# A nanobody against a helix-turn-helix protein

A leucine at the end of a helix marked the centre of this site, with several binder side chains gathered around it. It belonged to the target, a DNA-binding helix-turn-helix protein from Eubacteriales, or possibly one domain of it. Nothing was measured: all structures and outcomes here were computed predictions.

Target sequence: MENMVINTETVVCRLKEVRIGLGLTQRQVAEGADINVRTLINIEKGRAIPNLLYAMKIAKFLGMRVEEVFEYR

Starting nanobody: QVQLQESGGGLVQPGSSLRLSCAASGFDFADYSLHWVRQAPGKGPEWVSIIYSDGSQTNYATSVKGRFSISRDNPSKTLYLQMNSLRPEDSAVYYCARFGDSSDSYSDSDFKIYRGQGTQVTVSS

Here is the predicted structure of the unmutated complex.
Amino acid sequence: MENMVINTETVVCRLKEVRIGLGLTQRQVAEGADINVRTLINIEKGRAIPNLLYAMKIAKFLGMRVEEVFEYR
Amino acid sequence: QVQLQESGGGLVQPGSSLRLSCAASGFDFADYSLHWVRQAPGKGPEWVSIIYSDGSQTNYATSVKGRFSISRDNPSKTLYLQMNSLRPEDSAVYYCARFGDSSDSYSDSDFKIYRGQGTQVTVSS
């Protein structure tokens, strides 16, 4: 009897929780971070991991550290 | 414990000004960016403004830009919102907000936003 667990390191995106908690729209975050809104939506939904520049721009707009928005796990 | 307490709200006529205050305690105030958020009855929260921890840099929602001014006084651990040219659509409970500490660690999946009880602003003729 065999039970294999594959552990992968990943980045957990907290953007939706932060955005909704503050009452920000996706457009407000995208505009504040100077990122295309479609790209922001994909990052928020976990369809894309942002590059370092995008992660820093999003965190900067929110007034947060990068690791508070994008957690390494 | 982190505490935030808003004050300065009231009932005013359109075109009036109000200054809101947020007294903070239980954390190193100067290290945190702070937000104002408002919520009208039966509606979700609406972001208003941020002042960043790295000085007096600020940002505003389009609906309030040019009318509202956010500021902070780090020695007194107080956040302010100067609201000018108030309109009926500005009526809401106003909250100051701070995010959780990075010491919540990446293994903790819970997110925290700290808010006070809010202060009511009502703009009507």

Numbering ran sequentially along each chain, without an antibody scheme. The central leucine, target L22, was surrounded by binder H35 of CDR1, V37 and W47 of the framework, and F99 of CDR3. Binder W47 also made backbone-to-backbone hydrogen bonds with target L22 and G23. CDR2 covered target K60, F61 and G63, while CDR3 reached from target G21 across V18 and M64 to a charged rim of R14, R65 and E68.

Each candidate was made from the running best, initially the starting design.

## CDR3 on the hydrophobic patch

The first candidate carried I113T, in CDR3, where the isoleucine had rested on target G21. With I113T installed, the nanobody was predicted to be a far inferior binder, and the edit was dropped. It could not be placed on the target with confidence. Glycine leaves the helix backbone exposed, and the smaller, more polar threonine probably covered that surface poorly.

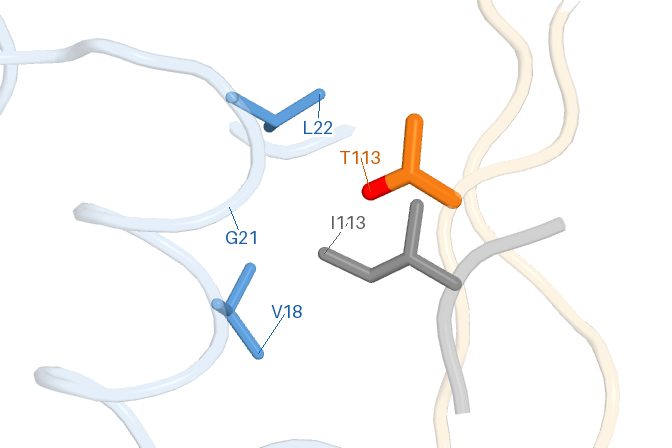
Binder edit I113T near target V18, G21 and L22, with the old side chain gray, the new one orange and target residues blue. Only one of the repeated predictions is pictured each time, with dashes for its possible hydrogen bonds; the text follows the consensus of the predictions, so the two can differ.

The next candidate combined F99M and F111N in CDR3. F99 had touched target V18, L22 and M64, and F111 had touched target R14, E17 and V18. For this variant, binding was expected to be much weaker than the running best's. No reliable pose emerged. Removing both rings may have stripped away too much hydrophobic surface, though neither edit could be blamed separately.

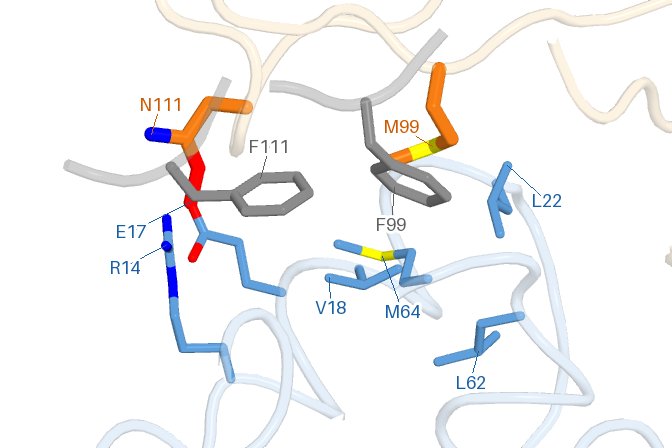
F99M and F111N beside target R14, E17, V18, L22, L62 and M64.

F99L alone then replaced the ring that lay against target V18, L22 and M64. Per the model, it probably boosted affinity, and this candidate became the running best. L99 kept target L22 and M64 and exchanged V18 for L62. A branched aliphatic side chain may have fitted among these nonpolar residues better than a flat ring.

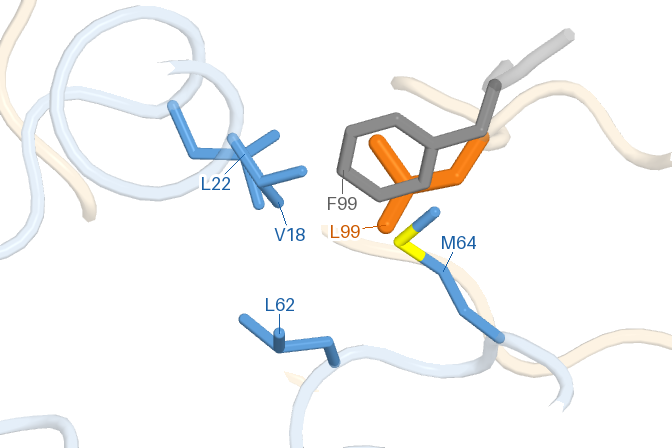
F99L among target V18, L22, L62 and M64.

With L99 carried forward, F111I changed a ring that now touched target V18 and M64. The modelled complex was likely about as tight as with the running best, which stayed in place. I111 held both contacts and reached target R14. Binder L99 also picked up target V18, and the backbone of binder S109 hydrogen-bonded to target R14, but these additions brought no evident benefit.

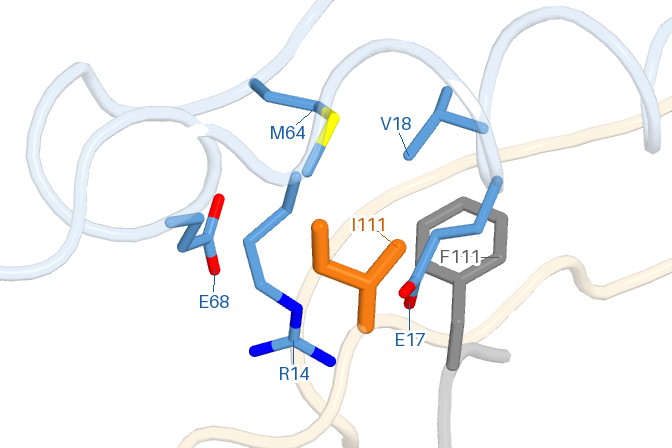
F111I with target R14, E17, V18, M64 and E68.

F111M put a flexible chain in place of the same ring on target V18 and M64. The result was predicted to be a roughly equivalent binder, and F111 was retained. M111 touched target R14, V18 and M64, and binder L99 again gained target V18. The position seemed undemanding about side-chain shape.

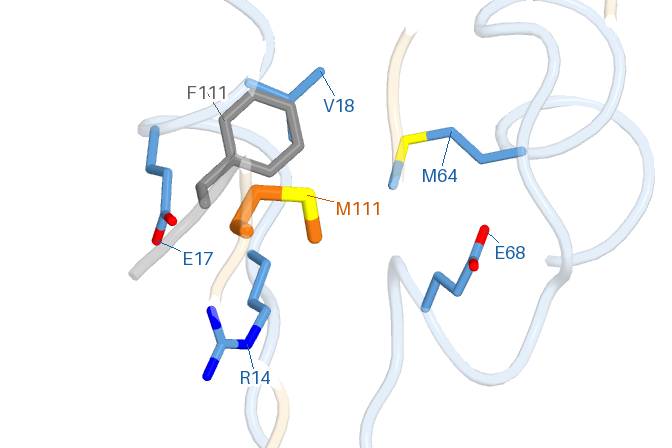
F111M with target R14, E17, V18, M64 and E68.

## Around the target's K60 to M64 segment

One candidate paired Y52L in CDR2 with G100N in CDR3. Y52 had lain against target K60 and F61, while G100 had only grazed target M64 and E68. Binding was expected to be weaker than the running best's, so the pair was set aside. L52 kept only target K60, and N100 made no lasting contact, although binder I50 gained target L62. Losing the tyrosine's contact with target F61 was a plausible cause, but G100N could also have contributed.

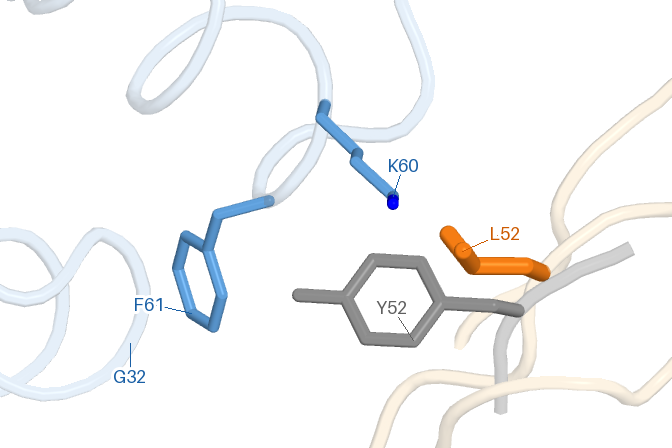
Y52L near target G32, K60 and F61.

Y52M and Q57W came together in CDR2, replacing the tyrosine on target K60 and F61 and a glutamine that brushed K60. Per the model, they probably lowered affinity sharply, and neither was kept. The binder's placement was too uncertain for contacts to be read. Loss of the tyrosine, the bulk of tryptophan, or both might have been responsible.

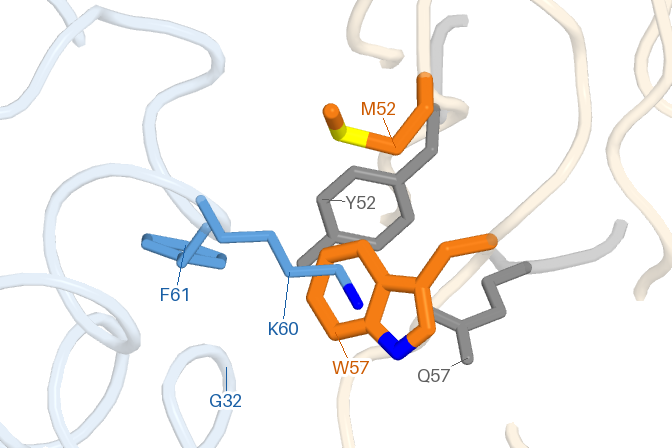
Y52M and Q57W near target G32, K60 and F61.

N59S shortened a CDR2 residue that had leaned on target F61. The predicted complex was likely little different from that of the running best, which was retained. S59 only skimmed target F61, suggesting that the asparagine's packing had contributed little.

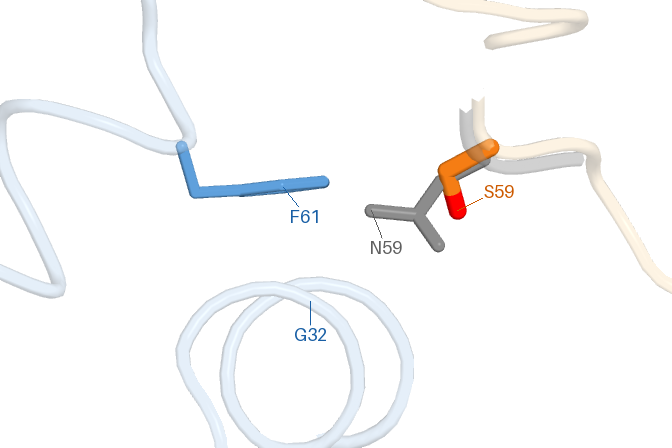
N59S beside target G32 and F61.

G100E gave an acidic side chain to the CDR3 glycine at the fringe of target M64 and E68. With G100E installed, the nanobody was computed to be a far poorer binder, and glycine stayed. There was no trustworthy pose to inspect. Glutamate might have been repelled by target E68, or the loop might have needed glycine's backbone freedom, which would also fit the earlier candidate containing G100N.

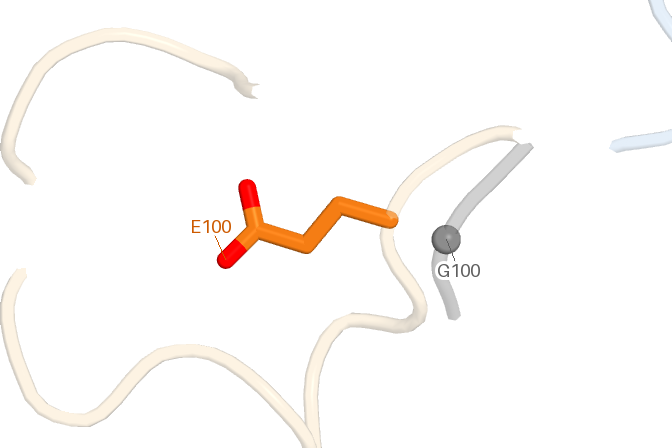
G100E, with no target residue near enough to draw.

N59D placed a negative charge where asparagine had met target F61. For this variant, expected binding was about on par with the running best's, and the edit was not adopted. D59 made only glancing contact with target G32 and F61. Like serine, it suggested a tolerant position.

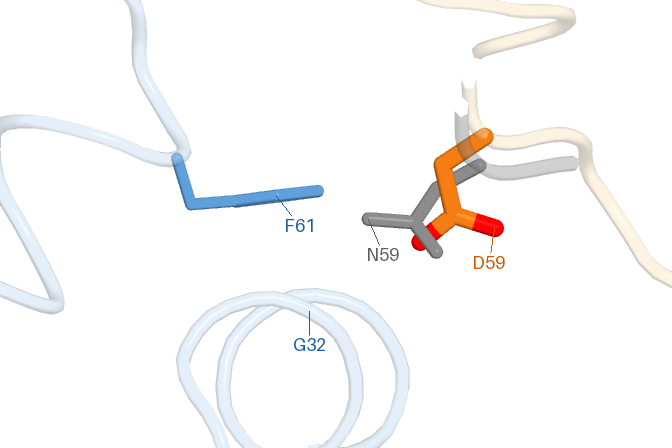
N59D beside target G32 and F61.

H35L in CDR1 was tried with S102K in CDR3. H35 had nestled against target L22 and L62 and hydrogen-bonded to the L62 backbone, while the backbone of S102 had bonded to target E68. The model indicated that affinity probably fell steeply, and the pair was discarded. The complex could not be modelled confidently. A leucine side chain cannot replace histidine's hydrogen bond, which offered one explanation, but the lysine's effect was not separated out.

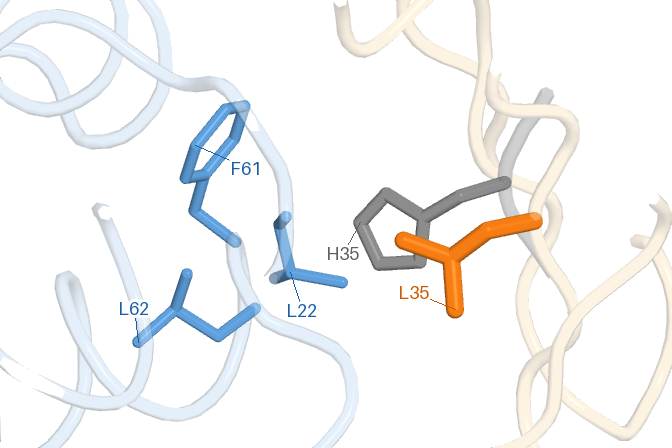
H35L with target L22, F61 and L62.

Y52W and F111Y enlarged two aromatic residues, the first on target K60 and F61, the second on target V18 and M64. The modelled complex was likely looser than with the running best, so neither edit was carried forward. W52 touched only target K60. Y111 kept its predecessor's contacts, added target R14 and E68, and hydrogen-bonded to the E68 backbone, while binder L99 gained target V18. Lost packing on target F61 may have outweighed these gains.

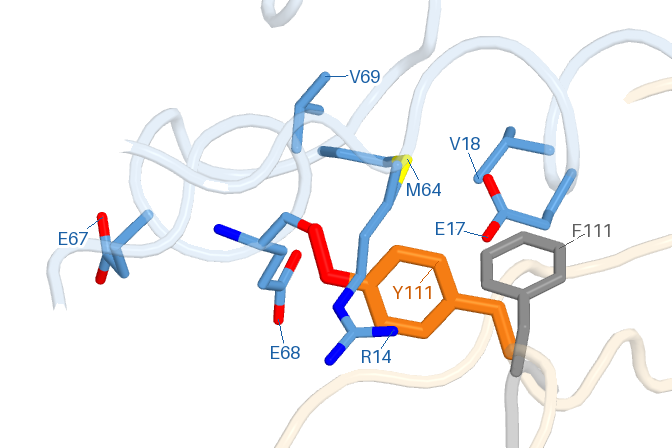
F111Y with target R14, E17, V18, M64, E67, E68 and V69.

## The charged rim and the flanks of the site

D101R and I113F were combined in CDR3. D101 had sat near the like charge of target E68, and I113 had covered target G21 and L22. With both installed, the nanobody was predicted to be a superior binder and became the running best.

R101 only brushed target E67 and E68, while F113 lay over target G21 and L22. Binder Y52 gained contact with target G63 and a hydrogen bond to the target F61 backbone, and binder F111 reached target R14. Relief of charge repulsion and broader cover over the glycine were both plausible reasons, but neither edit was tested alone.

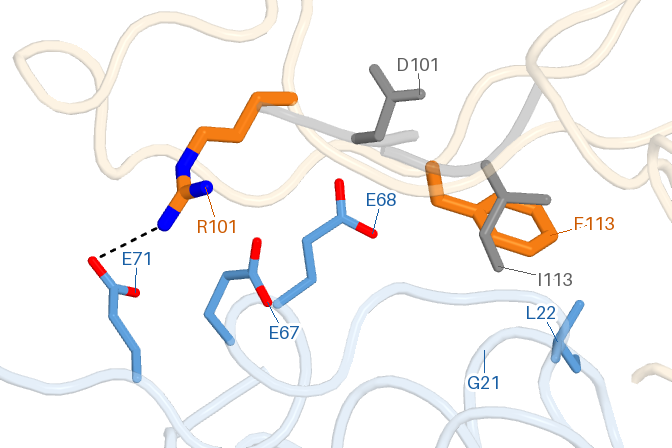
I113F and D101R with target G21, L22, E67, E68 and E71.

On the design now carrying L99, R101 and F113, A30S in CDR1 and D110E in CDR3 altered residues without persistent target contacts. Binding was expected to roughly match the running best's, and the pair was left out. Neither new residue engaged the target steadily, which probably explained the lack of effect.

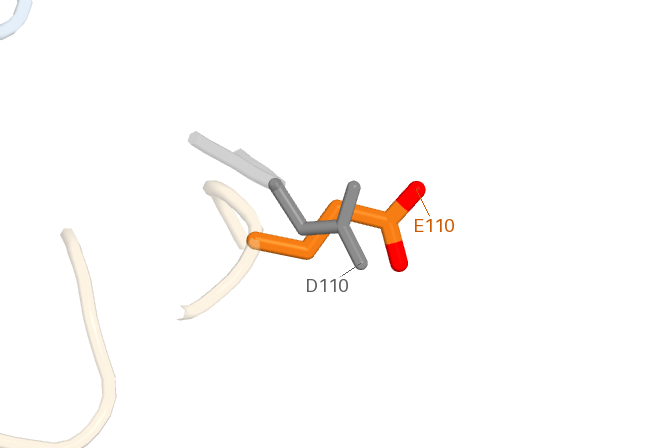
D110E, with no target residue close enough to show.

Y52F removed the hydroxyl from the CDR2 tyrosine, which by then touched target K60, F61 and G63 and hydrogen-bonded to the backbones of K60 and F61. Per the model, this probably lowered affinity, and tyrosine stayed.

F52 touched only target K60, and binder Q57 lost its hydrogen bond to that lysine. New contacts did not compensate: binder H35 met target L62, binder I50 met target F61, and binder R101 formed a salt bridge with target E68. The hydroxyl likely anchored the ring to the target backbone, consistent with the poorer predictions for the paired edits that put leucine, methionine or tryptophan here.

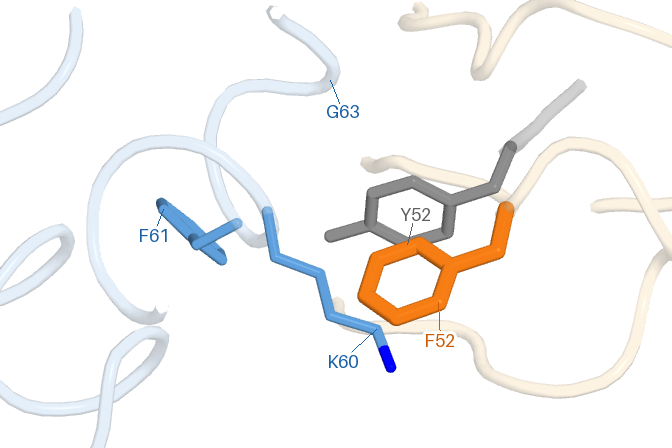
Y52F against target K60, F61 and G63.

D110E was also tried alone, lengthening a CDR3 aspartate that had no stable partner on the target. The computed complex was likely much the same as with the running best, which was kept. E110 just reached target R14, apparently too marginally for the opposite charges to matter.

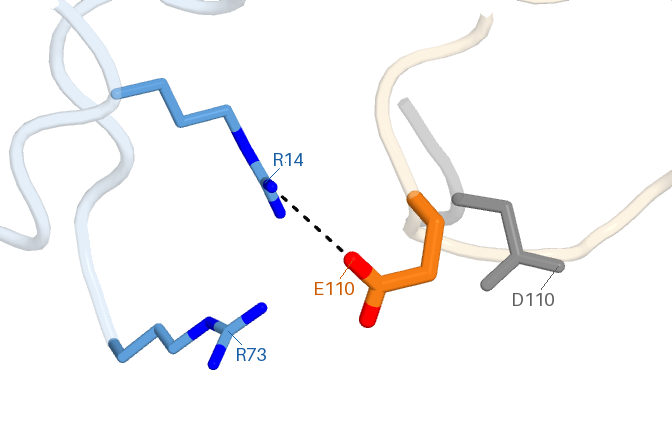
D110E near target R14 and R73.

F111G removed the CDR3 ring that spanned target R14, E17, V18 and M64. With F111G installed, the nanobody was predicted to be an approximately equivalent binder, and the running best stood. G111 had no steady contact. Binder L99 gained target V18, binder R101 settled against target E68 but near the like charge of target R65, and binder Q57 lost its hydrogen bond to target K60. L99 may have partly compensated, though the contacts did not fully explain why so large a ring was dispensable.

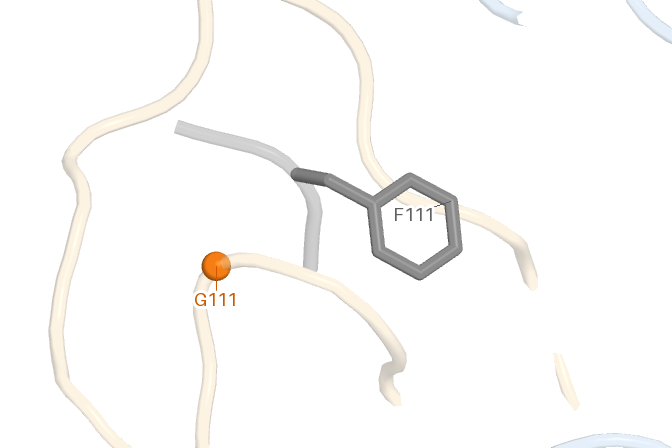
F111G, with the old binder laid onto the new pose and no target residue near enough to draw.

## The whole interface

The best design overall carried F99L, D101R and I113F. It was predicted to bind far better than the start, and its interface was modelled with confidence.

Final nanobody: QVQLQESGGGLVQPGSSLRLSCAASGFDFADYSLHWVRQAPGKGPEWVSIIYSDGSQTNYATSVKGRFSISRDNPSKTLYLQMNSLRPEDSAVYYCARLGRSSDSYSDSDFKFYRGQGTQVTVSS

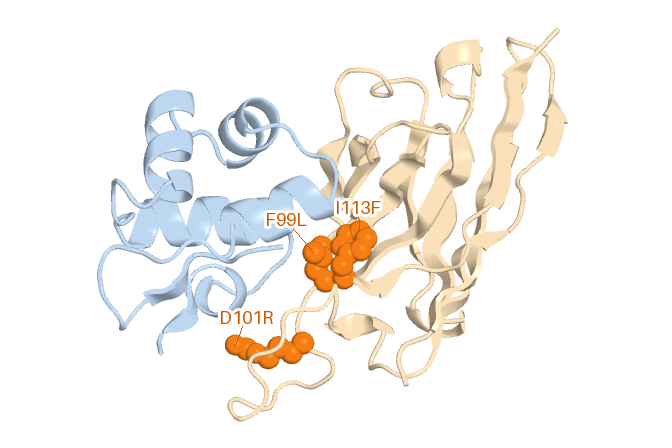
The final complex, with the target pale blue, the binder pale orange and side chains that differ from the start as orange spheres.

The predictions favored a hydrophobic enclosure of target L22, edged by hydrogen bonds to the target backbone. Leucine suited binder position 99 better than phenylalanine. Position 52 called for tyrosine, whose hydroxyl reached the backbone of target K60 and F61. Position 113 favored a sizeable nonpolar side chain over target G21, with phenylalanine doing well alongside arginine at binder position 101, near the target's acidic E67 and E68. Binder H35, V37 and W47 completed the enclosure, although H35 was changed only in a pair and the other two were never varied.

The predictions argued against threonine at binder position 113, glutamate in place of G100, and every tested replacement of Y52. Binder positions 30, 59, 110 and 111 tolerated change without a predicted gain, and F111 showed that a residue could touch a broad stretch of the target without being needed for the modelled affinity.